Biochemist: The starting design is a nanobody against a Bacillales protein containing a methylated-DNA-[protein]-cysteine S-methyltransferase DNA binding domain.

Target, possibly a single domain: MTPFTERVIQLIQNIPEGKVATYGQIASLAGSPRAARQVVRILHSMSKKYQLPWHRVINAQGKIGLKDEQSYYEQLMRLEAEGIAFGQHDWIDLEIFQWKTDKDRC

Nanobody: QWQLVESGGGLVQAGGSLRLSCTASGFAFSKNGFGWYRQTAGNEREWVAFIRTSGKTYYADSVKGRFTISRDNAKNTVYLQMNSLKPEDTAVYYCATVSKENDFQFSWGQGTPVTVSS

Predicted structure:
């Protein structure tokens, strides 16, 4: 397992309940800001093995990025259970709900 | 201790109707969304419908216009009204939720079998 993959797994495991992170945010925090597609691949291949809170990772538009119906509504159900409020068209306000890490603060 | 109990399944002819019920206990019911899933032998569970805490509903394309999910928070019960049933709807039907009480993992009932004959 590469050091980048290890950092991505650790970052995702640390996303707080009731907060979300974007794929690009995780990639940047893991040291490769342009590796958002790699984060998607890690989530796909490793979420079950490492019991990752994969549902807490969304796209930069504040939307669930999964296109599969079953996975989409599973993510929505999990986020709603954690207290995430959804706007029109299932939009999540990142100003309210995005995980704000120490590295993201000025 | 949480529990989900499905009921209302049975044998019905094609074109008929059934109403499934799912009674939940051990959850803060009004704070959880609920889903219905179905499974045939040798296949993975298939999502059928979802109802949010707000009461907003969503359906798989295969059941849109025929199935209606609803909830009664006072009775801690979720319903699935299944109309215009087809043989392809034959499955074991499960209700499910994700809750803080189960560490944000899926909680499943035992299932209720539905058989639709032609």

How does it sit?

Structural biologist: Every structure and binding verdict here comes from computation, not measurement. Numbering is sequential along each chain, with no antibody scheme.

The nanobody lies against the target's helical surface from E69 to E82. Framework W47 covers target E69, Q70 and Y73. In CDR2, F50 meets target Y73, L76 and M77, while R52 forms salt bridges with target E80 and D90. In CDR3, F104 rests against target E17, A81 and E82. Each variant is built from and compared with the template, the best nanobody so far.

Biochemist: Does the G35P, R52S, V98T variant hold onto the target as well as before?

Structural biologist: No, it is predicted to hold on far less well. Serine cannot reproduce R52's salt bridges to target E80 and D90, and proline may distort the backbone near target M77. No reliable arrangement emerges, so both explanations are inferences.

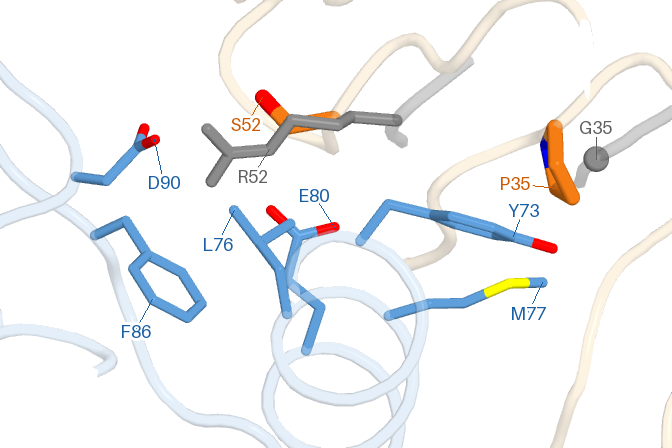
R52S and G35P near target M77, E80 and D90, with old side chains gray, new ones orange and target residues blue. Throughout, dashed lines are the polar contacts of just the one model drawn; the text follows the consensus of the predictions, so the two can differ.

Biochemist: Are R52Q, S99G and F106Y likely to hurt the interaction?

Structural biologist: Yes, they are expected to hurt it. Q52 still touches target E80 but loses both salt bridges, and a new bridge from binder K56 to target D90 apparently cannot compensate. Y106 keeps phenylalanine's partners, and position 99 has no stable contact either way.

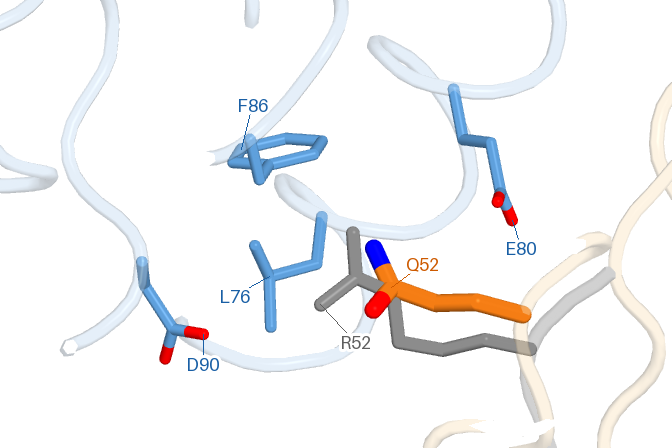
R52Q beside target L76, E80, F86 and D90.

Biochemist: Predict the effect of N32H, G33A and Y58H on complex formation.

Structural biologist: It is predicted to be favoured, and this becomes the template. In CDR1, A33's added methyl meets target M77, while H32 has no lasting contact. H58 stays against target Y73 and hydrogen-bonds to it, replacing tyrosine's bond to target D90. Binder Y37 also gains a hydrogen bond to target E74, and K100 a salt bridge to target E17. No single mutation can take the credit.

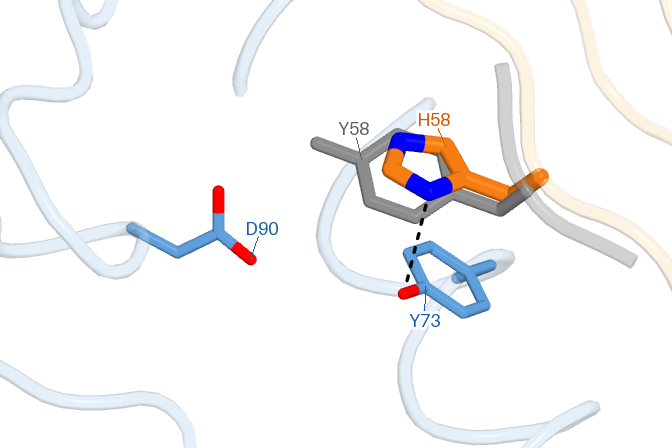
Y58H beside target Y73 and D90.

Biochemist: What's the binding outcome of F34D, G35E and F104Y?

Structural biologist: A large predicted reduction. Y104 keeps the ring's contacts and adds a hydrogen bond to target E17. However, E35 presses a charged side chain against hydrophobic target M77, which glycine only grazed, and D34 replaces a ring that may support the nanobody's core.

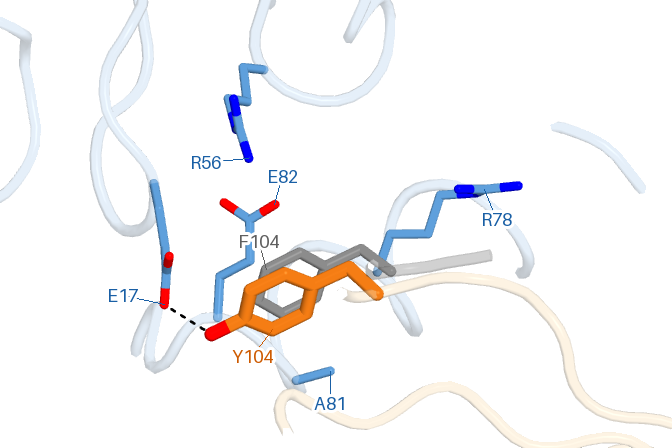
F104Y among target E17, R78, A81 and E82.

Biochemist: Rate H58K, A96R and F106E as positive, negative or null for affinity.

Structural biologist: Most likely null, by prediction, so the template stays. K58 gains a salt bridge to target E69, and R96 one to target E74. But R96 also approaches positively charged target R78, and E106 gives up the ring's packing against target E74, M77 and R78. Gains and losses may cancel.

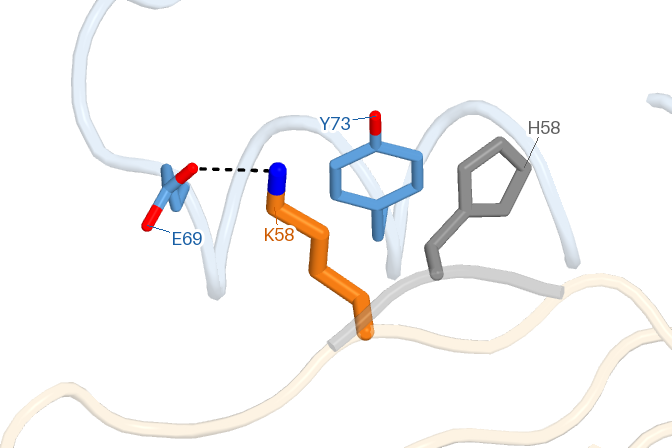
H58K beside target E69 and Y73.

Biochemist: With R52S, V98A and K100A, does it hold on as well?

Structural biologist: No, its predicted grip is far weaker, with no dependable placement to inspect. The mutations remove the charges pairing with target E80, D90 and E17 and trim a valine lying against target M77, R78 and A81. Lost attraction to this acidic surface is a plausible cause.

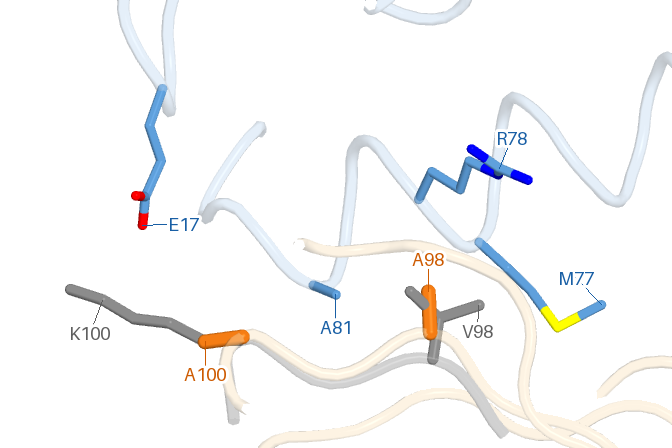
V98A and K100A near target E17, M77, R78 and A81.

Biochemist: Would A33Y, F50R and H58A hurt the interaction?

Structural biologist: Yes, severely, according to the prediction, which settles on no clear complex. In the template, these positions cover target Y73 and M77. Tyrosine might crowd that patch, arginine would bring charge into it, and alanine cannot keep H58's hydrogen bond.

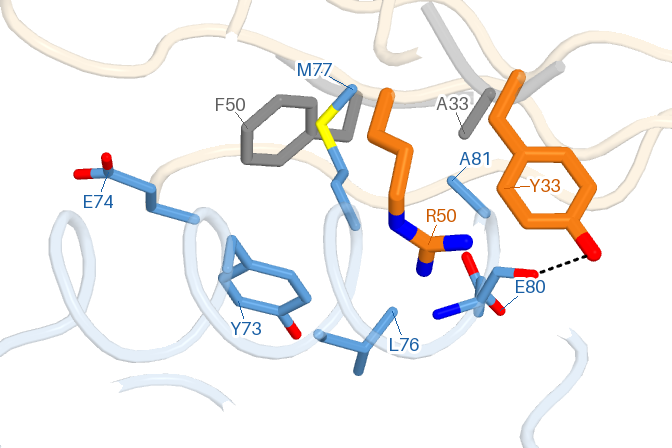
F50R and A33Y near target Y73, L76 and M77.

Biochemist: What do you predict for complex formation with R52S, F104K and F106V?

Structural biologist: It is predicted to be strongly disfavoured. The variant lacks R52's charge and both CDR3 rings, which covered target residues including M77, R78 and A81. Its placement is too uncertain to say which loss matters most.

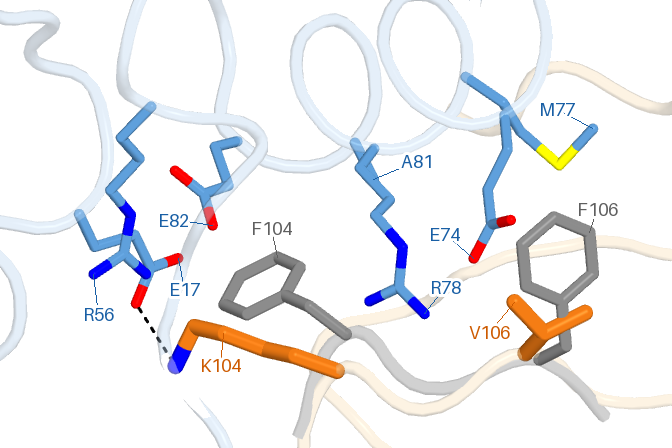
F104K and F106V near target E17, M77, R78 and A81.

Biochemist: What happens to binding with A33V, F50L and V98T?

Structural biologist: A predicted reduction. V33 adds contact with target E80, and L50 retains target Y73 and M77. But T98 only brushes target M77, R78 and A81, where valine packed, and binder F104 loses its backbone hydrogen bond to target R78. A hydroxyl may suit position 98 poorly.

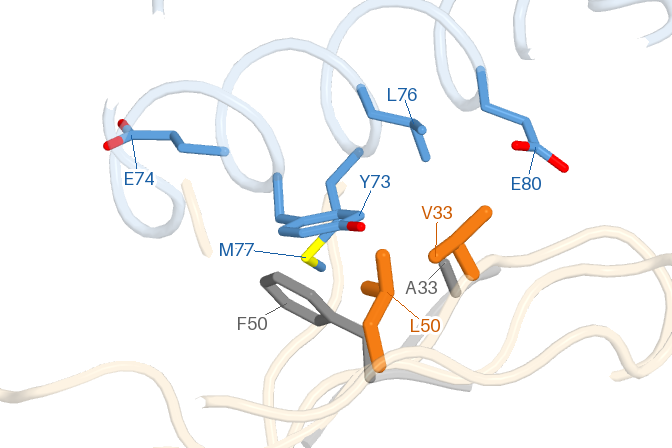
F50L and A33V beside target Y73, M77 and E80.

Biochemist: How do F50M, T53I and V98A rate for affinity?

Structural biologist: Positive in the prediction, and all three enter the template. M50 reaches target L76 as well as Y73 and M77, perhaps because its flexible chain follows the surface. I53 packs against target E80 and makes a backbone hydrogen bond there, where threonine hardly touched. The smaller A98 keeps only target R78, so the gain may come from CDR2.

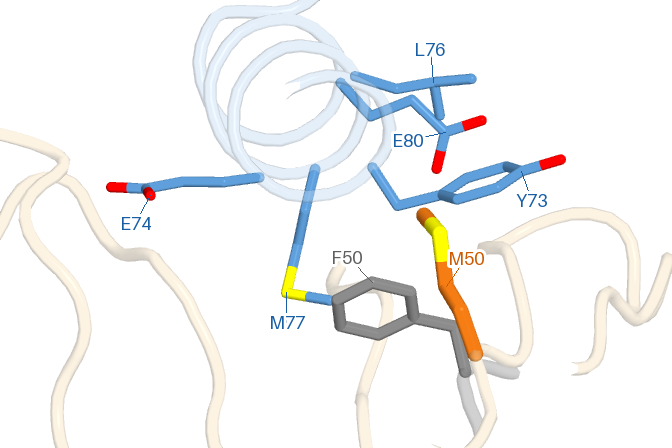
F50M against target Y73, L76 and M77.

Biochemist: Does the I53V, F104L, Q105Y variant keep its hold?

Structural biologist: No, its computed hold is much weaker. V53 barely reaches target E80. L104 leaves target E17, A81 and E82 for Q51, and binder K100 loses its bridge to target E17. Position 105 only skims target R78 either way. That acidic patch may need a ring at binder position 104.

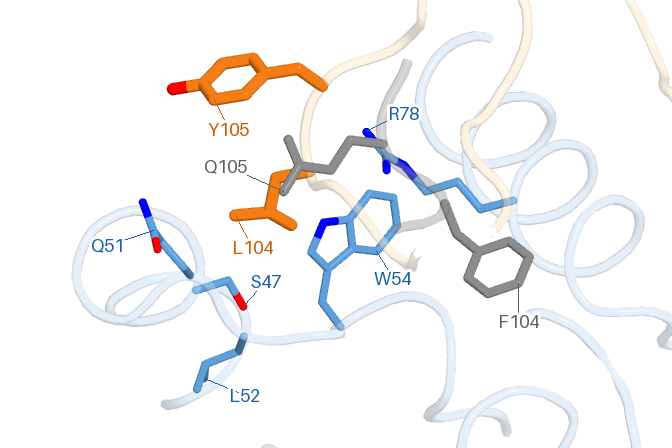
F104L and Q105Y near target Q51 and R78, with the old binder laid onto the new pose.

Biochemist: Are R52M, F104Y and Q105D likely to do harm?

Structural biologist: Yes, considerable harm is predicted. M52 packs against target L76, M77 and E80 but forms no salt bridges. The nanobody shifts, carrying Y104 over to target S47, K48, Q51 and W54, while D105 gains a backbone hydrogen bond to target R78. Either charge change could drive the shift.

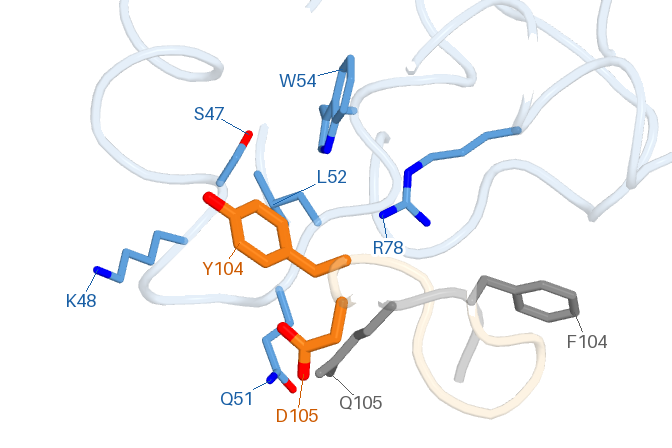
F104Y and Q105D near target K48, Q51, W54 and R78, with the old binder laid onto the new pose.

Biochemist: Predict how K56R, F104Y and F106L affect complex formation.

Structural biologist: It is predicted to be favoured, making this the template. Binder R56 forms a salt bridge with target D90, where lysine had no regular partner. Y104 keeps the ring's contacts and hydrogen-bonds to target E17, while L106 retains only target E74. The new polar contacts may outweigh that lost packing, though F104Y also appears in two much poorer variants, so context matters.

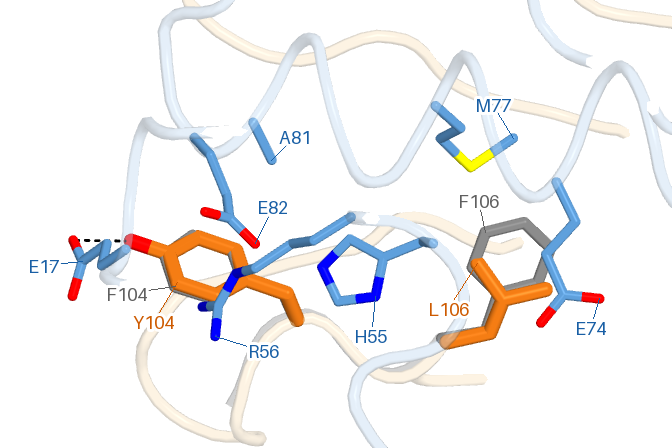
F104Y and F106L near target E17, E74, A81 and E82.

Biochemist: What's the binding outcome of R52L, Y104F and Q105D?

Structural biologist: A steep computed reduction. L52 touches target L76 and E80 without arginine's salt bridges. F104 moves from the patch around target E17 to Q51, and D105 remains marginal at target R78. Phenylalanine occupies that patch in earlier templates, which points toward R52L or Q105D.

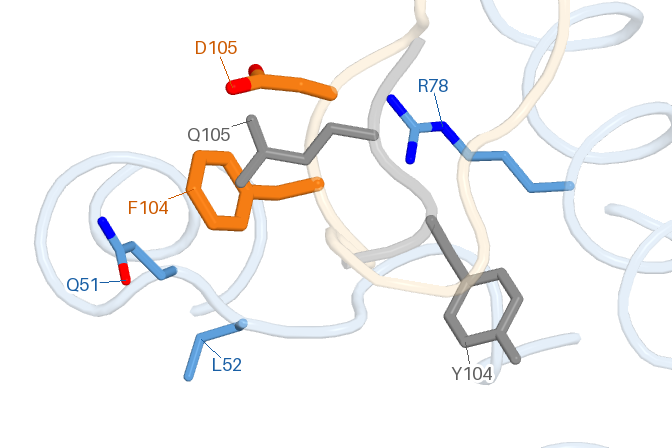
Y104F and Q105D near target Q51, L52 and R78, with the old binder laid onto the new pose.

Biochemist: Are I53L, H58L and A98D positive, negative or null for affinity?

Structural biologist: Strongly negative, as modelled. L53 loses the backbone hydrogen bond to target E80, and L58 the hydrogen bond to target Y73. D98 gains a salt bridge with target R78, but leaves M77 and sits near negatively charged target E82, which may offset the benefit.

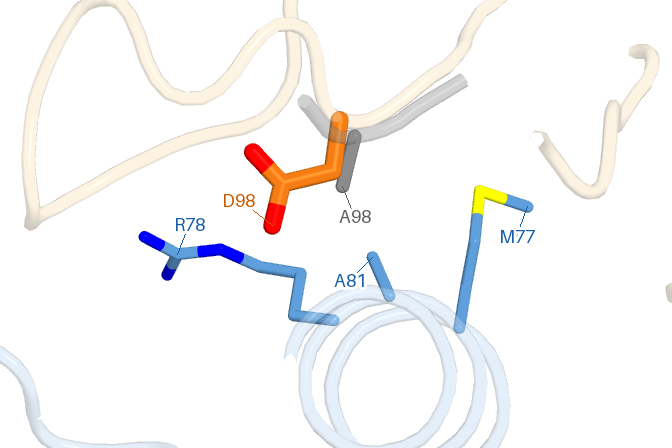
A98D beside target M77, R78 and A81.

Biochemist: Does it hold on as well with M50F, K100L and Y104T?

Structural biologist: No, it is expected to hold on far less well. F50 keeps methionine's partners, but L100 loses the salt bridge to target E17, and T104 moves to target Q51 and P53. Releasing target E17 from both positions is the likelier cause.

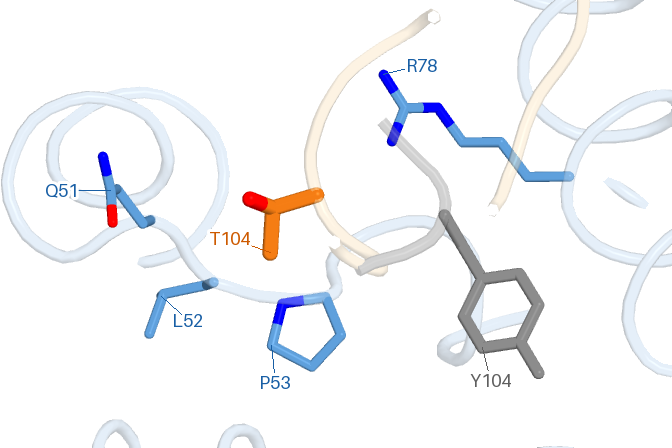
Y104T near target Q51, P53 and R78, with the old binder laid onto the new pose.

Biochemist: Would Y59S, T97S and L106Y hurt the interaction?

Structural biologist: Yes, they are predicted to. Positions 59 and 97 still only graze target E69 and M77, respectively. Y106 gains contact with target M77 while binder A98 loses it. These small changes don't clearly explain the decline.

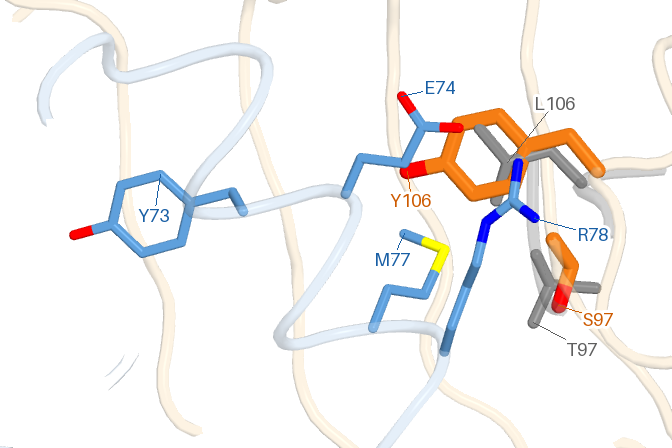
L106Y and T97S near target E74, M77 and R78.

Biochemist: How would A33K, G35N and Y104G affect complex formation?

Structural biologist: It is predicted to be heavily disfavoured, with no trustworthy pose. Larger polar residues at 33 and 35 may crowd target M77, while G104 removes the side chain that engaged target E17, A81 and E82.

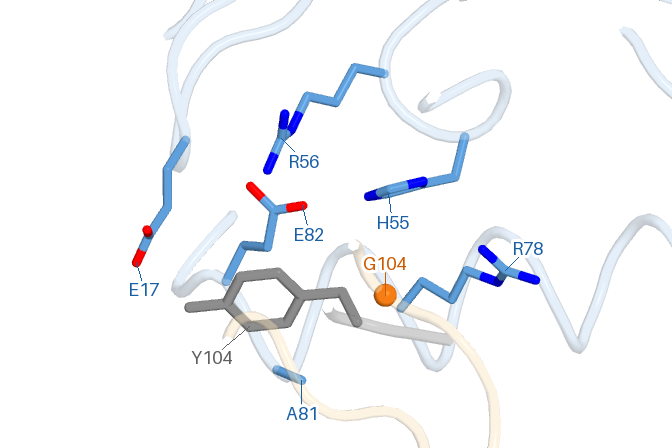
Y104G near target E17, A81 and E82, with the variant laid onto the earlier design's pose.

Biochemist: Which design is best overall?

Structural biologist: The one carrying N32H, G33A, F50M, T53I, K56R, Y58H, V98A, F104Y and F106L. It is predicted to bind far better than the start, with a confidently modelled interface.

Its sequence: QWQLVESGGGLVQAGGSLRLSCTASGFAFSKHAFGWYRQTAGNEREWVAMIRISGRTHYADSVKGRFTISRDNAKNTVYLQMNSLKPEDTAVYYCATASKENDYQLSWGQGTPVTVSS

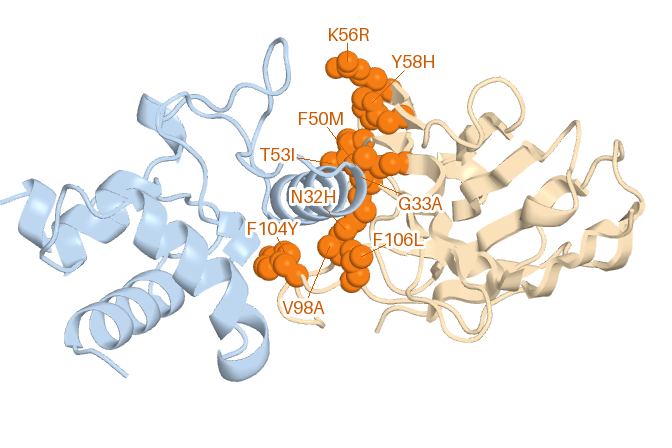
The final complex, target pale blue and binder pale orange, with side chains that differ from the start as orange spheres.

Biochemist: What does this target want from a binder?

Structural biologist: The predictions favour a hydrophobic centre bordered by positive charges, although mutations come in groups, so individual roles are inferred. At the centre, binder W47 and flexible M50 together cover target Y73, L76 and M77, with small residues at 33, 35 and 98. Binder H58 hydrogen-bonds to target Y73, I53 fits against target E80, and leucine suffices at 106.

Around the edge, they favour binder R52 pairing with target E80 and D90, binder R56 with target D90, and K100 with target E17. An aromatic ring at 104 covers target E17, A81 and E82, with tyrosine adding a hydrogen bond.

They argue against replacing binder R52, removing the ring at 104, enlarging A33 or G35, or making position 98 polar. Every variant that does so is predicted to bind less well, even when it gains contacts elsewhere.